A protein surface made mostly of loops poses an awkward chemical problem: greasy side chains lie among exposed backbone groups that need hydrogen bonds, and a binder has to accommodate both. The target here, a bacteriophage protein from Enterobacterales, presented such a site, with methionine, phenylalanine and proline close to charged arginines.

Target sequence: MAGNAYLTRMPLGFVGAVTRPRDLTIEPVTLDHTNLFSTYGLLGKYVNDQFVPLVDGDTIDKVKGIFVRPFPITSAPDLAYLGITANQVGDNLKRGYICVKATAGNAATAKKGDPVYVRVTAGTTASPVGSFVLTPDATAENTPQLTNAEVMGPGEADGRIEIAFNI

The starting design was a 74-residue minibinder that faced the site mainly with its β-strands.

Starting sequence: HHHYHRVDVWVYFEGLWVHLNLWYHEKYPSQYPVEERDKHGRYHYYIVWIHKEGDDLVIWVRDDDKEKKVIIKQ

Backbone model:
């Protein structure tokens, strides 16, 4: 019965894609081919002038932006790869609105203005270091709040959610 | 390409005609930035979502928190 034609809201799009194109600052960055992001939409830091993923035990002050999925996005099965292993240039969101994946908490019931947290340790396959969470761990040091970000409204059951970053 | 098709339509959105001249995949959704210039020379920027669902081509146009759905029967 239900398909995208019956939705009352636009789908959020793809994880790591900016959601408001006029309201952003993206800087091109050099990537480290020996230390690549696993996907778009993850937080990163600078090491030796390269933009790289967070690692276990990083402090939140190391965060320098979000790894951006470039437009256009045409989701064919034979195009379902990151394209970052051969390239040494990527895009770092310094300021803007972006679709990210919440790897803990409930994106579908989140509200505009809700806080956003970052996993900096105690990562799992389901909630890796450098990912966003909407409910902090009981051990709060694992998931410090990203105070320069906030939820922009309810997300989707699969964890996709729009956040404002450095707005 | 035989997996991609073209849409060439005008959508009235938020007081401006937005020209959508875009490719879309016959099976999977696509997402595009689109810009339009108004009569005063100011640029407006949109996110466009396109997905073919059966006989329908479903198009969403969004600017911030405002959005419009357009359904084109194929």
């Amino acid at each position: 019965m239900a398909g995208n034609a019956y939705l009352t809201r636009m789908p959020l799009g793809f994880v790591g894609a900016v959601t408001r194109p006029r309201d952003l600052t993206i800087e091109p960055v050099t990537l480290d081919h020996t230390n690549l992001f696993s996907t778009y939409g993850l937080l990163g830091k600078y090491v030796n002038d390269q933009f790289v993923p967070l690692v276990d035990g990083d402090t939140i002050d190391k965060v320098k932006g979000i790894f951006v999925r470039p437009f256009p996005i045409t989701s064919a099965p034979d195009l379902a790869y990151l394209g970052i292993t051969a390239n040494q240039v990527g895009d770092n969101l310094k300021r803007g609105y972006i679709c990210v994946k919440a790897t803990a908490g409930n994106a579908a019931t989140a509200k505009k203005g809700d806080p956003v947290y970052v996993r900096v340790t105690a990562g799992t396959t389901a909630s890796p270091v450098g990912s966003f969470v909407l409910t902090p761990d009981a051990t709060a040091e694992n998931t410090p709040q990203l105070t320069n970000a906030e939820v922009m409204g309810p997300g989707e059951a699969d964890g996709r959610i729009e956040i404002a970053f450095n707005i | 390409h035989h997996h991609y098709h073209r849409v060439d339509v005008w959508v009235y959105f938020e007081g401006l005609w937005v020209h959508l001249n875009l490719w879309y995949h016959e099976k999977y959704p696509s997402q595009y930035p689109v810009e339009e210039r108004d009569k005063h020379g100011r640029y407006h920027y949109y996110i466009v979502w396109i997905h073919k669902e059966g006989d329908d081509l479903v198009i969403w146009v969004r600017d911030d928190d405002k959005e419009k759905k357009v359904i084109i029967k194929q």

All structures were computed, and the effect of each substitution was judged from a model's rating of the predicted interface, not from measurement. Each variant was compared with the parent sequence, meaning the best design up to that point.

## Val48Arg

The Val48Arg variant ranked lower than the starting design. Valine, on the binder's fourth strand, only grazed target Met10, and arginine did no more. Elsewhere, binder Gln31 and Pro33 gained contacts, while Glu53 lost part of its hold on target Gly3 and Asn4. Giving up a good strand-forming residue may have contributed, but the local contacts did not explain the result.

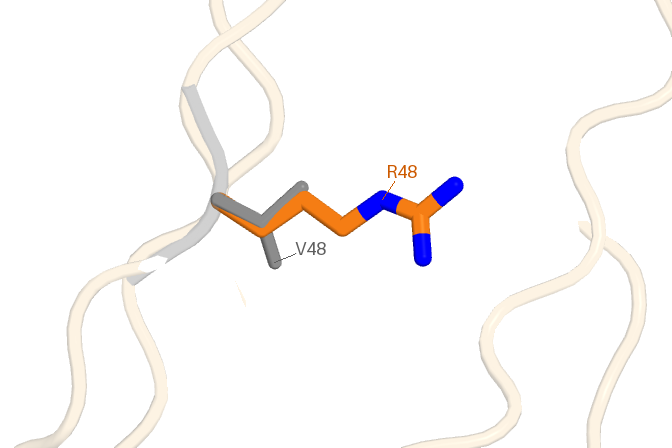
Val48Arg, with the old side chain in gray and the new in orange; target residues, blue in other close-ups, are too distant to appear here. In every panel, a dashed line is a polar contact in that particular model; some don't hold up in repeat predictions, and the text doesn't count them.

## Glu53Ile

Predicted affinity increased with Glu53Ile. On the fourth strand, glutamate had rested against target Gly3, Asn4 and Ala5, hydrogen bonding to the latter two. Isoleucine touched the same residues without those bonds, which suggests that a nonpolar, strand-friendly side chain served better than a charge that is costly to remove from water. The substitution was carried forward.

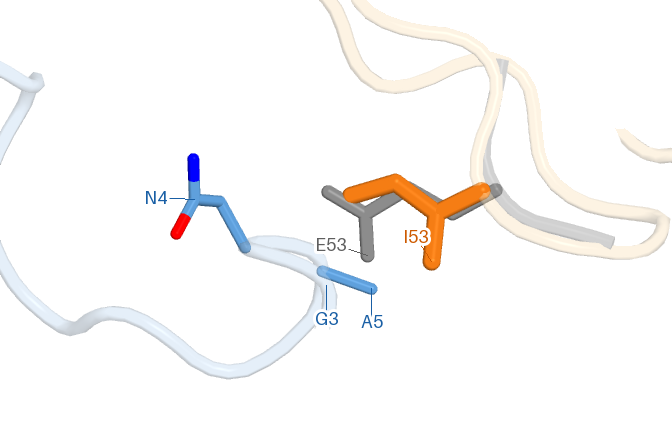
Glu53Ile beside target Gly3, Asn4 and Ala5.

## Gln31Ile

Gln31Ile scored below the new parent sequence. At this third-strand position, both residues contacted target Phe14, Phe71 and Ile73 and made a backbone-to-backbone hydrogen bond with Ile73. Binder Asp64 even gained a salt bridge to target Arg20, so the contacts offered no clear reason for the decline. Glutamine stayed.

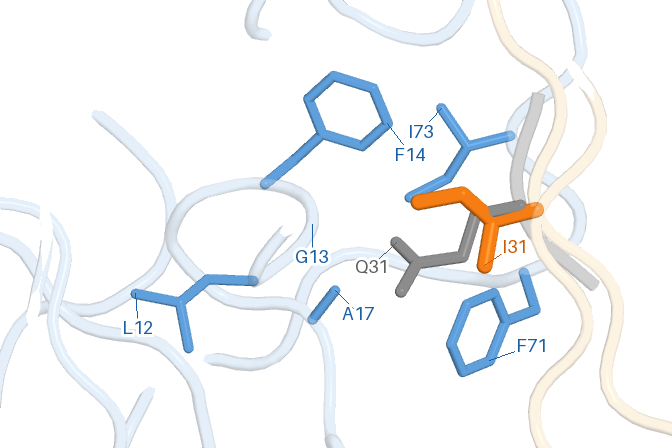
Gln31Ile among target residues including Phe14, Phe71 and Ile73.

## Glu36Gln

Glu36Gln ranked about level with the parent sequence and was not adopted. Neither side chain made lasting contact with the target from this spot on the third strand, which probably explains why removing the charge mattered little. A salt bridge between binder Asp64 and target Arg22 disappeared without evident cost.

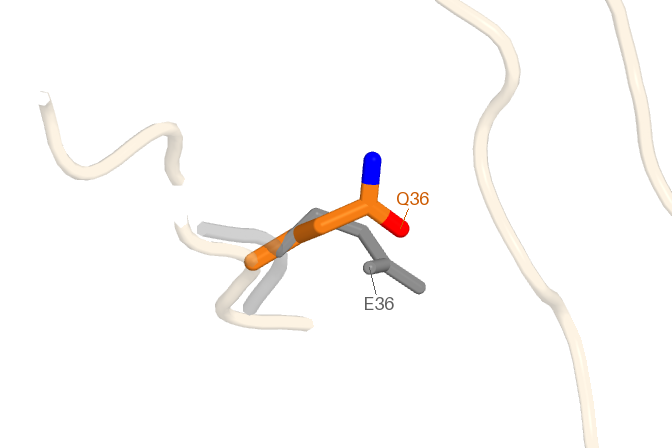
Glu36Gln, with no target residue near enough to be drawn.

## Tyr32Met

The Tyr32Met substitution was computed to be favorable. Tyrosine had lain against target Pro72 and Thr74 from the third strand, whereas methionine touched only Pro72. Binder Ile53 also lost contact with target Ala5. A flexible, nonpolar chain may have fitted the proline ring more comfortably, though the contacts alone did not account for the gain. Met32 joined Ile53 in the parent sequence.

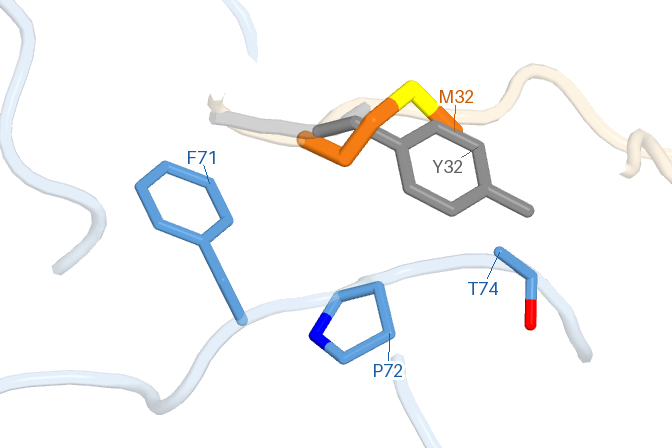
Tyr32Met next to target Phe71, Pro72 and Thr74.

## Tyr28Ile

With Tyr28Ile, predicted affinity decreased. Tyrosine reached from a binder loop to target Ser75 and Ala76, but the shorter isoleucine met only Ser75. Binder His25 picked up contacts with target Thr74 and Ser75, apparently too little to make up for the ring's reach, and tyrosine was retained.

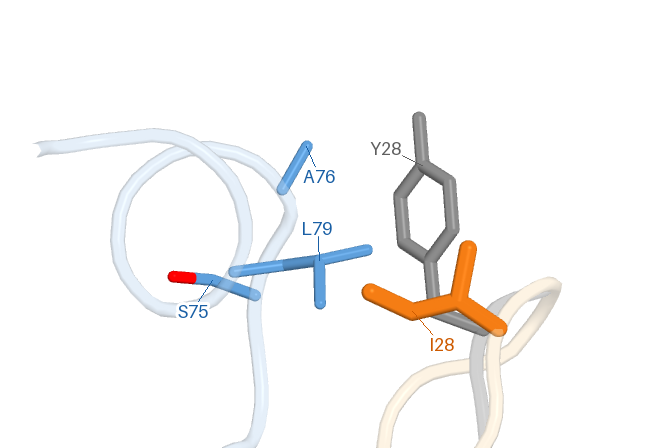
Tyr28Ile near target Ser75, Ala76 and Leu79.

## Asp56Ile

Asp56Ile left the ranking essentially unchanged. Aspartate, on the fifth strand, had no consistent target partner, and isoleucine merely brushed target Tyr6. Other contacts were traded around target Thr19, Arg20 and Arg22. A hydrophobic group at this fringe presumably buried too little surface to help, and it was not kept.

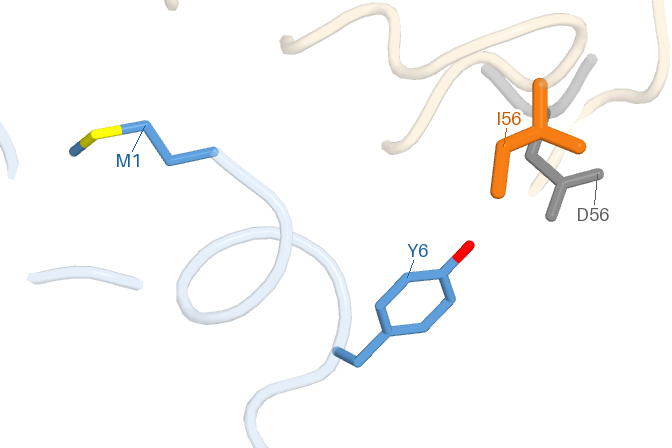
Asp56Ile with target Met1 and Tyr6.

## Gln31Met

The Gln31Met variant ranked lower than the parent sequence and was set aside. Methionine preserved glutamine's contacts with target Phe14 and Phe71 and the backbone bond to Ile73, while adding packing against Gly13 and Ile73. Elsewhere, binder Arg62 lost a salt bridge to target Glu162 amid other shifts. Glutamine's polar amide may have suited the nearby loop backbone better than a greasy chain of similar length.

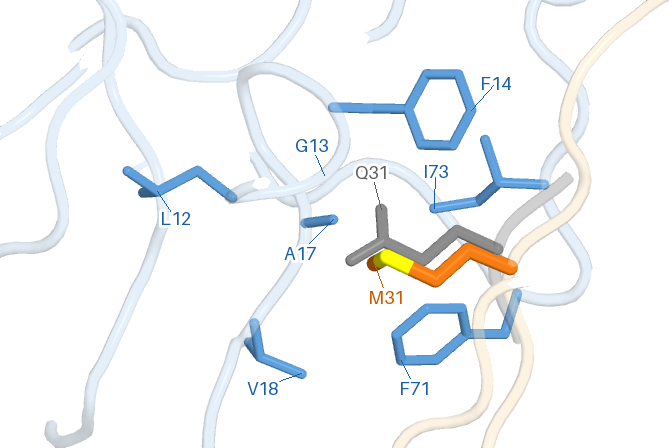
Gln31Met among target residues including Gly13, Phe14, Phe71 and Ile73.

## Gln31Trp

Gln31Trp was computed to be unfavorable. Tryptophan kept glutamine's partners, spread onto target Met10, Leu12, Gly13 and Thr19, and hydrogen bonded to the backbone of Val18. Meanwhile, binder Met32 lost target Pro72, and binder Ile47 lost target Thr19. The bulky ring may have won its contacts at its neighbors' expense, and the parent sequence kept glutamine.

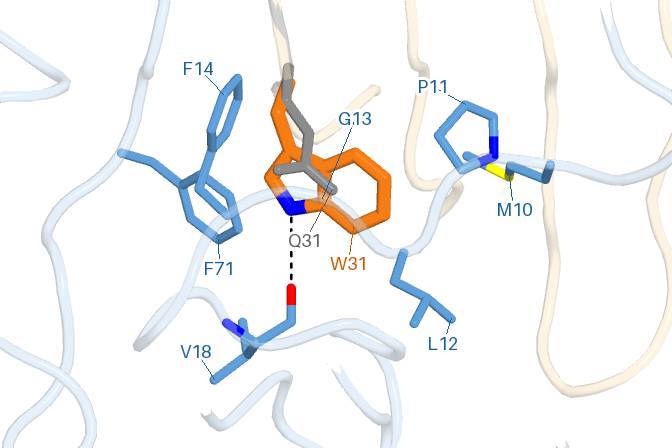
Gln31Trp with target residues including Met10, Phe14, Val18 and Phe71.

## Pro33Arg

Pro33Arg scored far above the parent sequence. Proline, on the third strand, had touched only target Phe71. Arginine kept that contact, extended to target Pro21 and hydrogen bonded to its backbone. Binder Ile47, Arg62 and Asp64 also gained interactions with target Arg20.

Arginine plausibly suited this mixed surface because its hydrocarbon stem can lie against rings while its tip donates hydrogen bonds to a carbonyl. Removing proline may also have eased the strand's geometry. The substitution was carried forward.

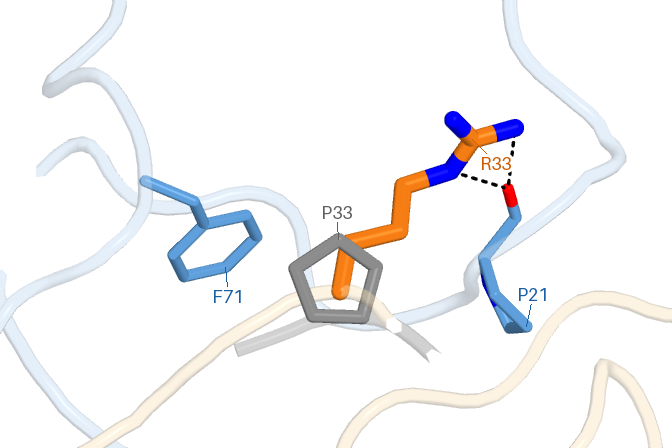
Pro33Arg beside target Pro21 and Phe71.

## Glu67Asp

Predicted affinity decreased with Glu67Asp. From the sixth strand, glutamate had both touched target Met10 and hydrogen bonded to its backbone, while aspartate kept only the touch. Binder Asp64 also lost hydrogen bonds to target Arg20 and Arg22, though it gained a salt bridge to Arg20. With the same charge but one less methylene, aspartate at position 67 was probably too short, and glutamate stayed.

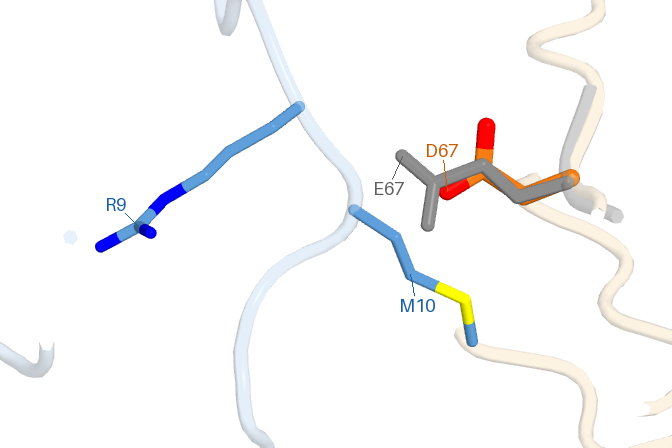
Glu67Asp next to target Arg9 and Met10.

## Tyr28Asn

Tyr28Asn ranked lower and was not retained. In this parent sequence, the loop tyrosine lay against target Ser75, Ala76 and Leu79 and hydrogen bonded to the backbone of the first two. Asparagine scarcely reached Ser75. Since smaller residues, both polar and nonpolar, had now fallen short, the position seemed to need tyrosine's length and broad ring.

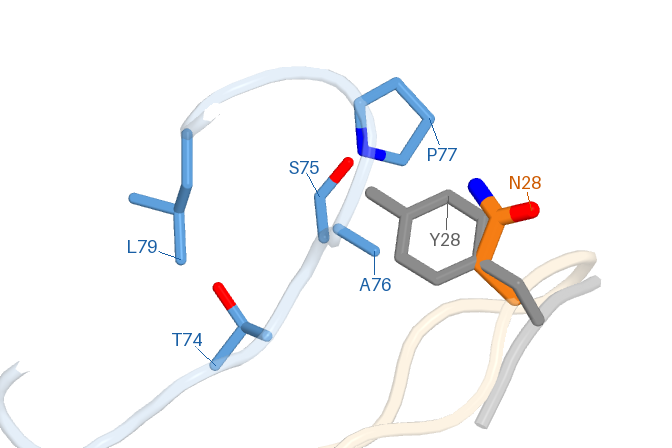
Tyr28Asn near target residues including Ser75, Ala76 and Leu79.

## Ile47Glu

The Ile47Glu variant scored far below the parent sequence and was dropped. Isoleucine, on the fourth strand, had nestled among target Met10, Arg20, Pro21 and Phe71. With glutamate, the binder could not be placed reliably on the target, so no new contacts could be read. Burying a charge in this largely hydrophobic patch was the likely penalty.

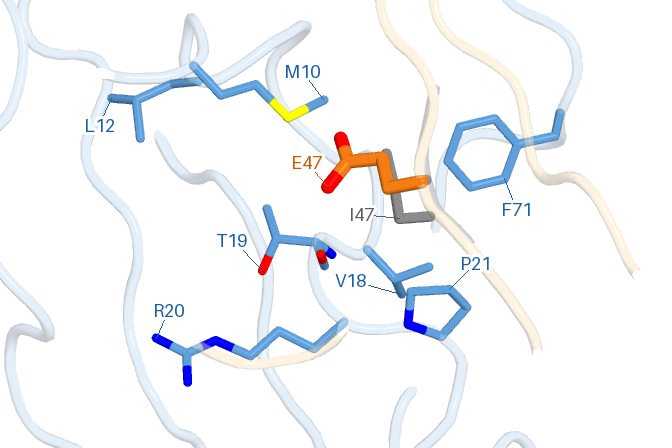
Ile47Glu with target residues including Met10, Arg20, Pro21 and Phe71.

## Tyr4Phe

Tyr4Phe was computed to be strongly unfavorable, so tyrosine stayed. Both rings contacted target Thr74 and Ser75 from the first strand. The losses lay elsewhere: binder Tyr28, Arg33 and Asp64 gave up interactions with target Leu79, Pro21 and Asp23, respectively. The hydroxyl may have helped position the binder indirectly, but the local contacts did not explain so large a drop.

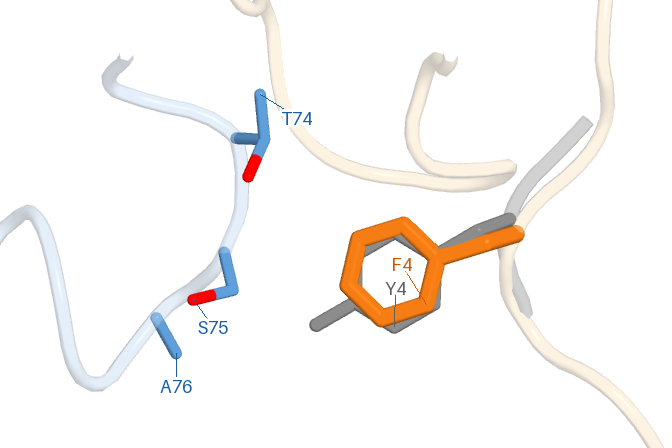
Tyr4Phe beside target Thr74, Ser75 and Ala76.

## Arg33Tyr

With Arg33Tyr, predicted affinity decreased sharply. Tyrosine still touched target Pro21 and Phe71 and added Val18, but it hydrogen bonded to the backbone of Val18 instead of Pro21. Next door, binder Gln31 lost target Phe71, and binder Met32 lost target Pro72. The rigid ring may have unseated the third strand where flexible arginine could adapt, and arginine was retained.

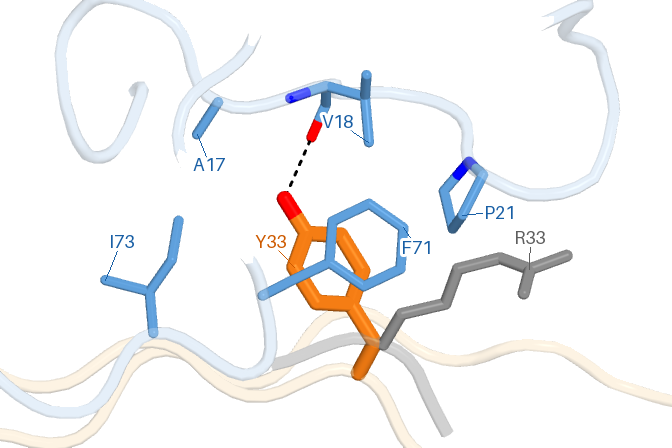
Arg33Tyr among target residues including Val18, Pro21 and Phe71.

## What the predictions favored

The best design combined Glu53Ile, Tyr32Met and Pro33Arg. It ranked far higher than the start, and its interface was predicted with confidence.

Final sequence: HHHYHRVDVWVYFEGLWVHLNLWYHEKYPSQMRVEERDKHGRYHYYIVWIHKIGDDLVIWVRDDDKEKKVIIKQ

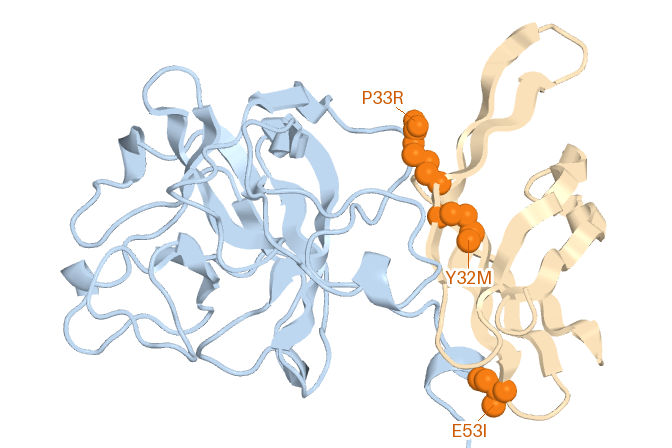
The final complex, with the target in pale blue, the binder in pale orange and the side chains that differ from the start as orange spheres.

The predictions favored a hydrophobic center at binder Ile47, facing target Met10, Pro21 and Phe71, surrounded by side chains long enough to hydrogen bond to the target's backbone. In the final model, binder Arg33 bonded this way to target Pro21, Gln31 to Phe14, Glu67 to Met10, and Tyr28 to Ser75 and Ala76. Binder Trp60 covered much of the target stretch from Tyr6 to Pro11, although no variant tested it. Nonpolar methionine and isoleucine were preferred at binder positions 32 and 53, and position 4 did much better with tyrosine's hydroxyl than without it.

The predictions argued against a negative charge at binder position 47, arginine at 48, shorter side chains at 28 or 67, proline or tyrosine at 33, and hydrophobic replacements for Gln31, even those that touched more of the target.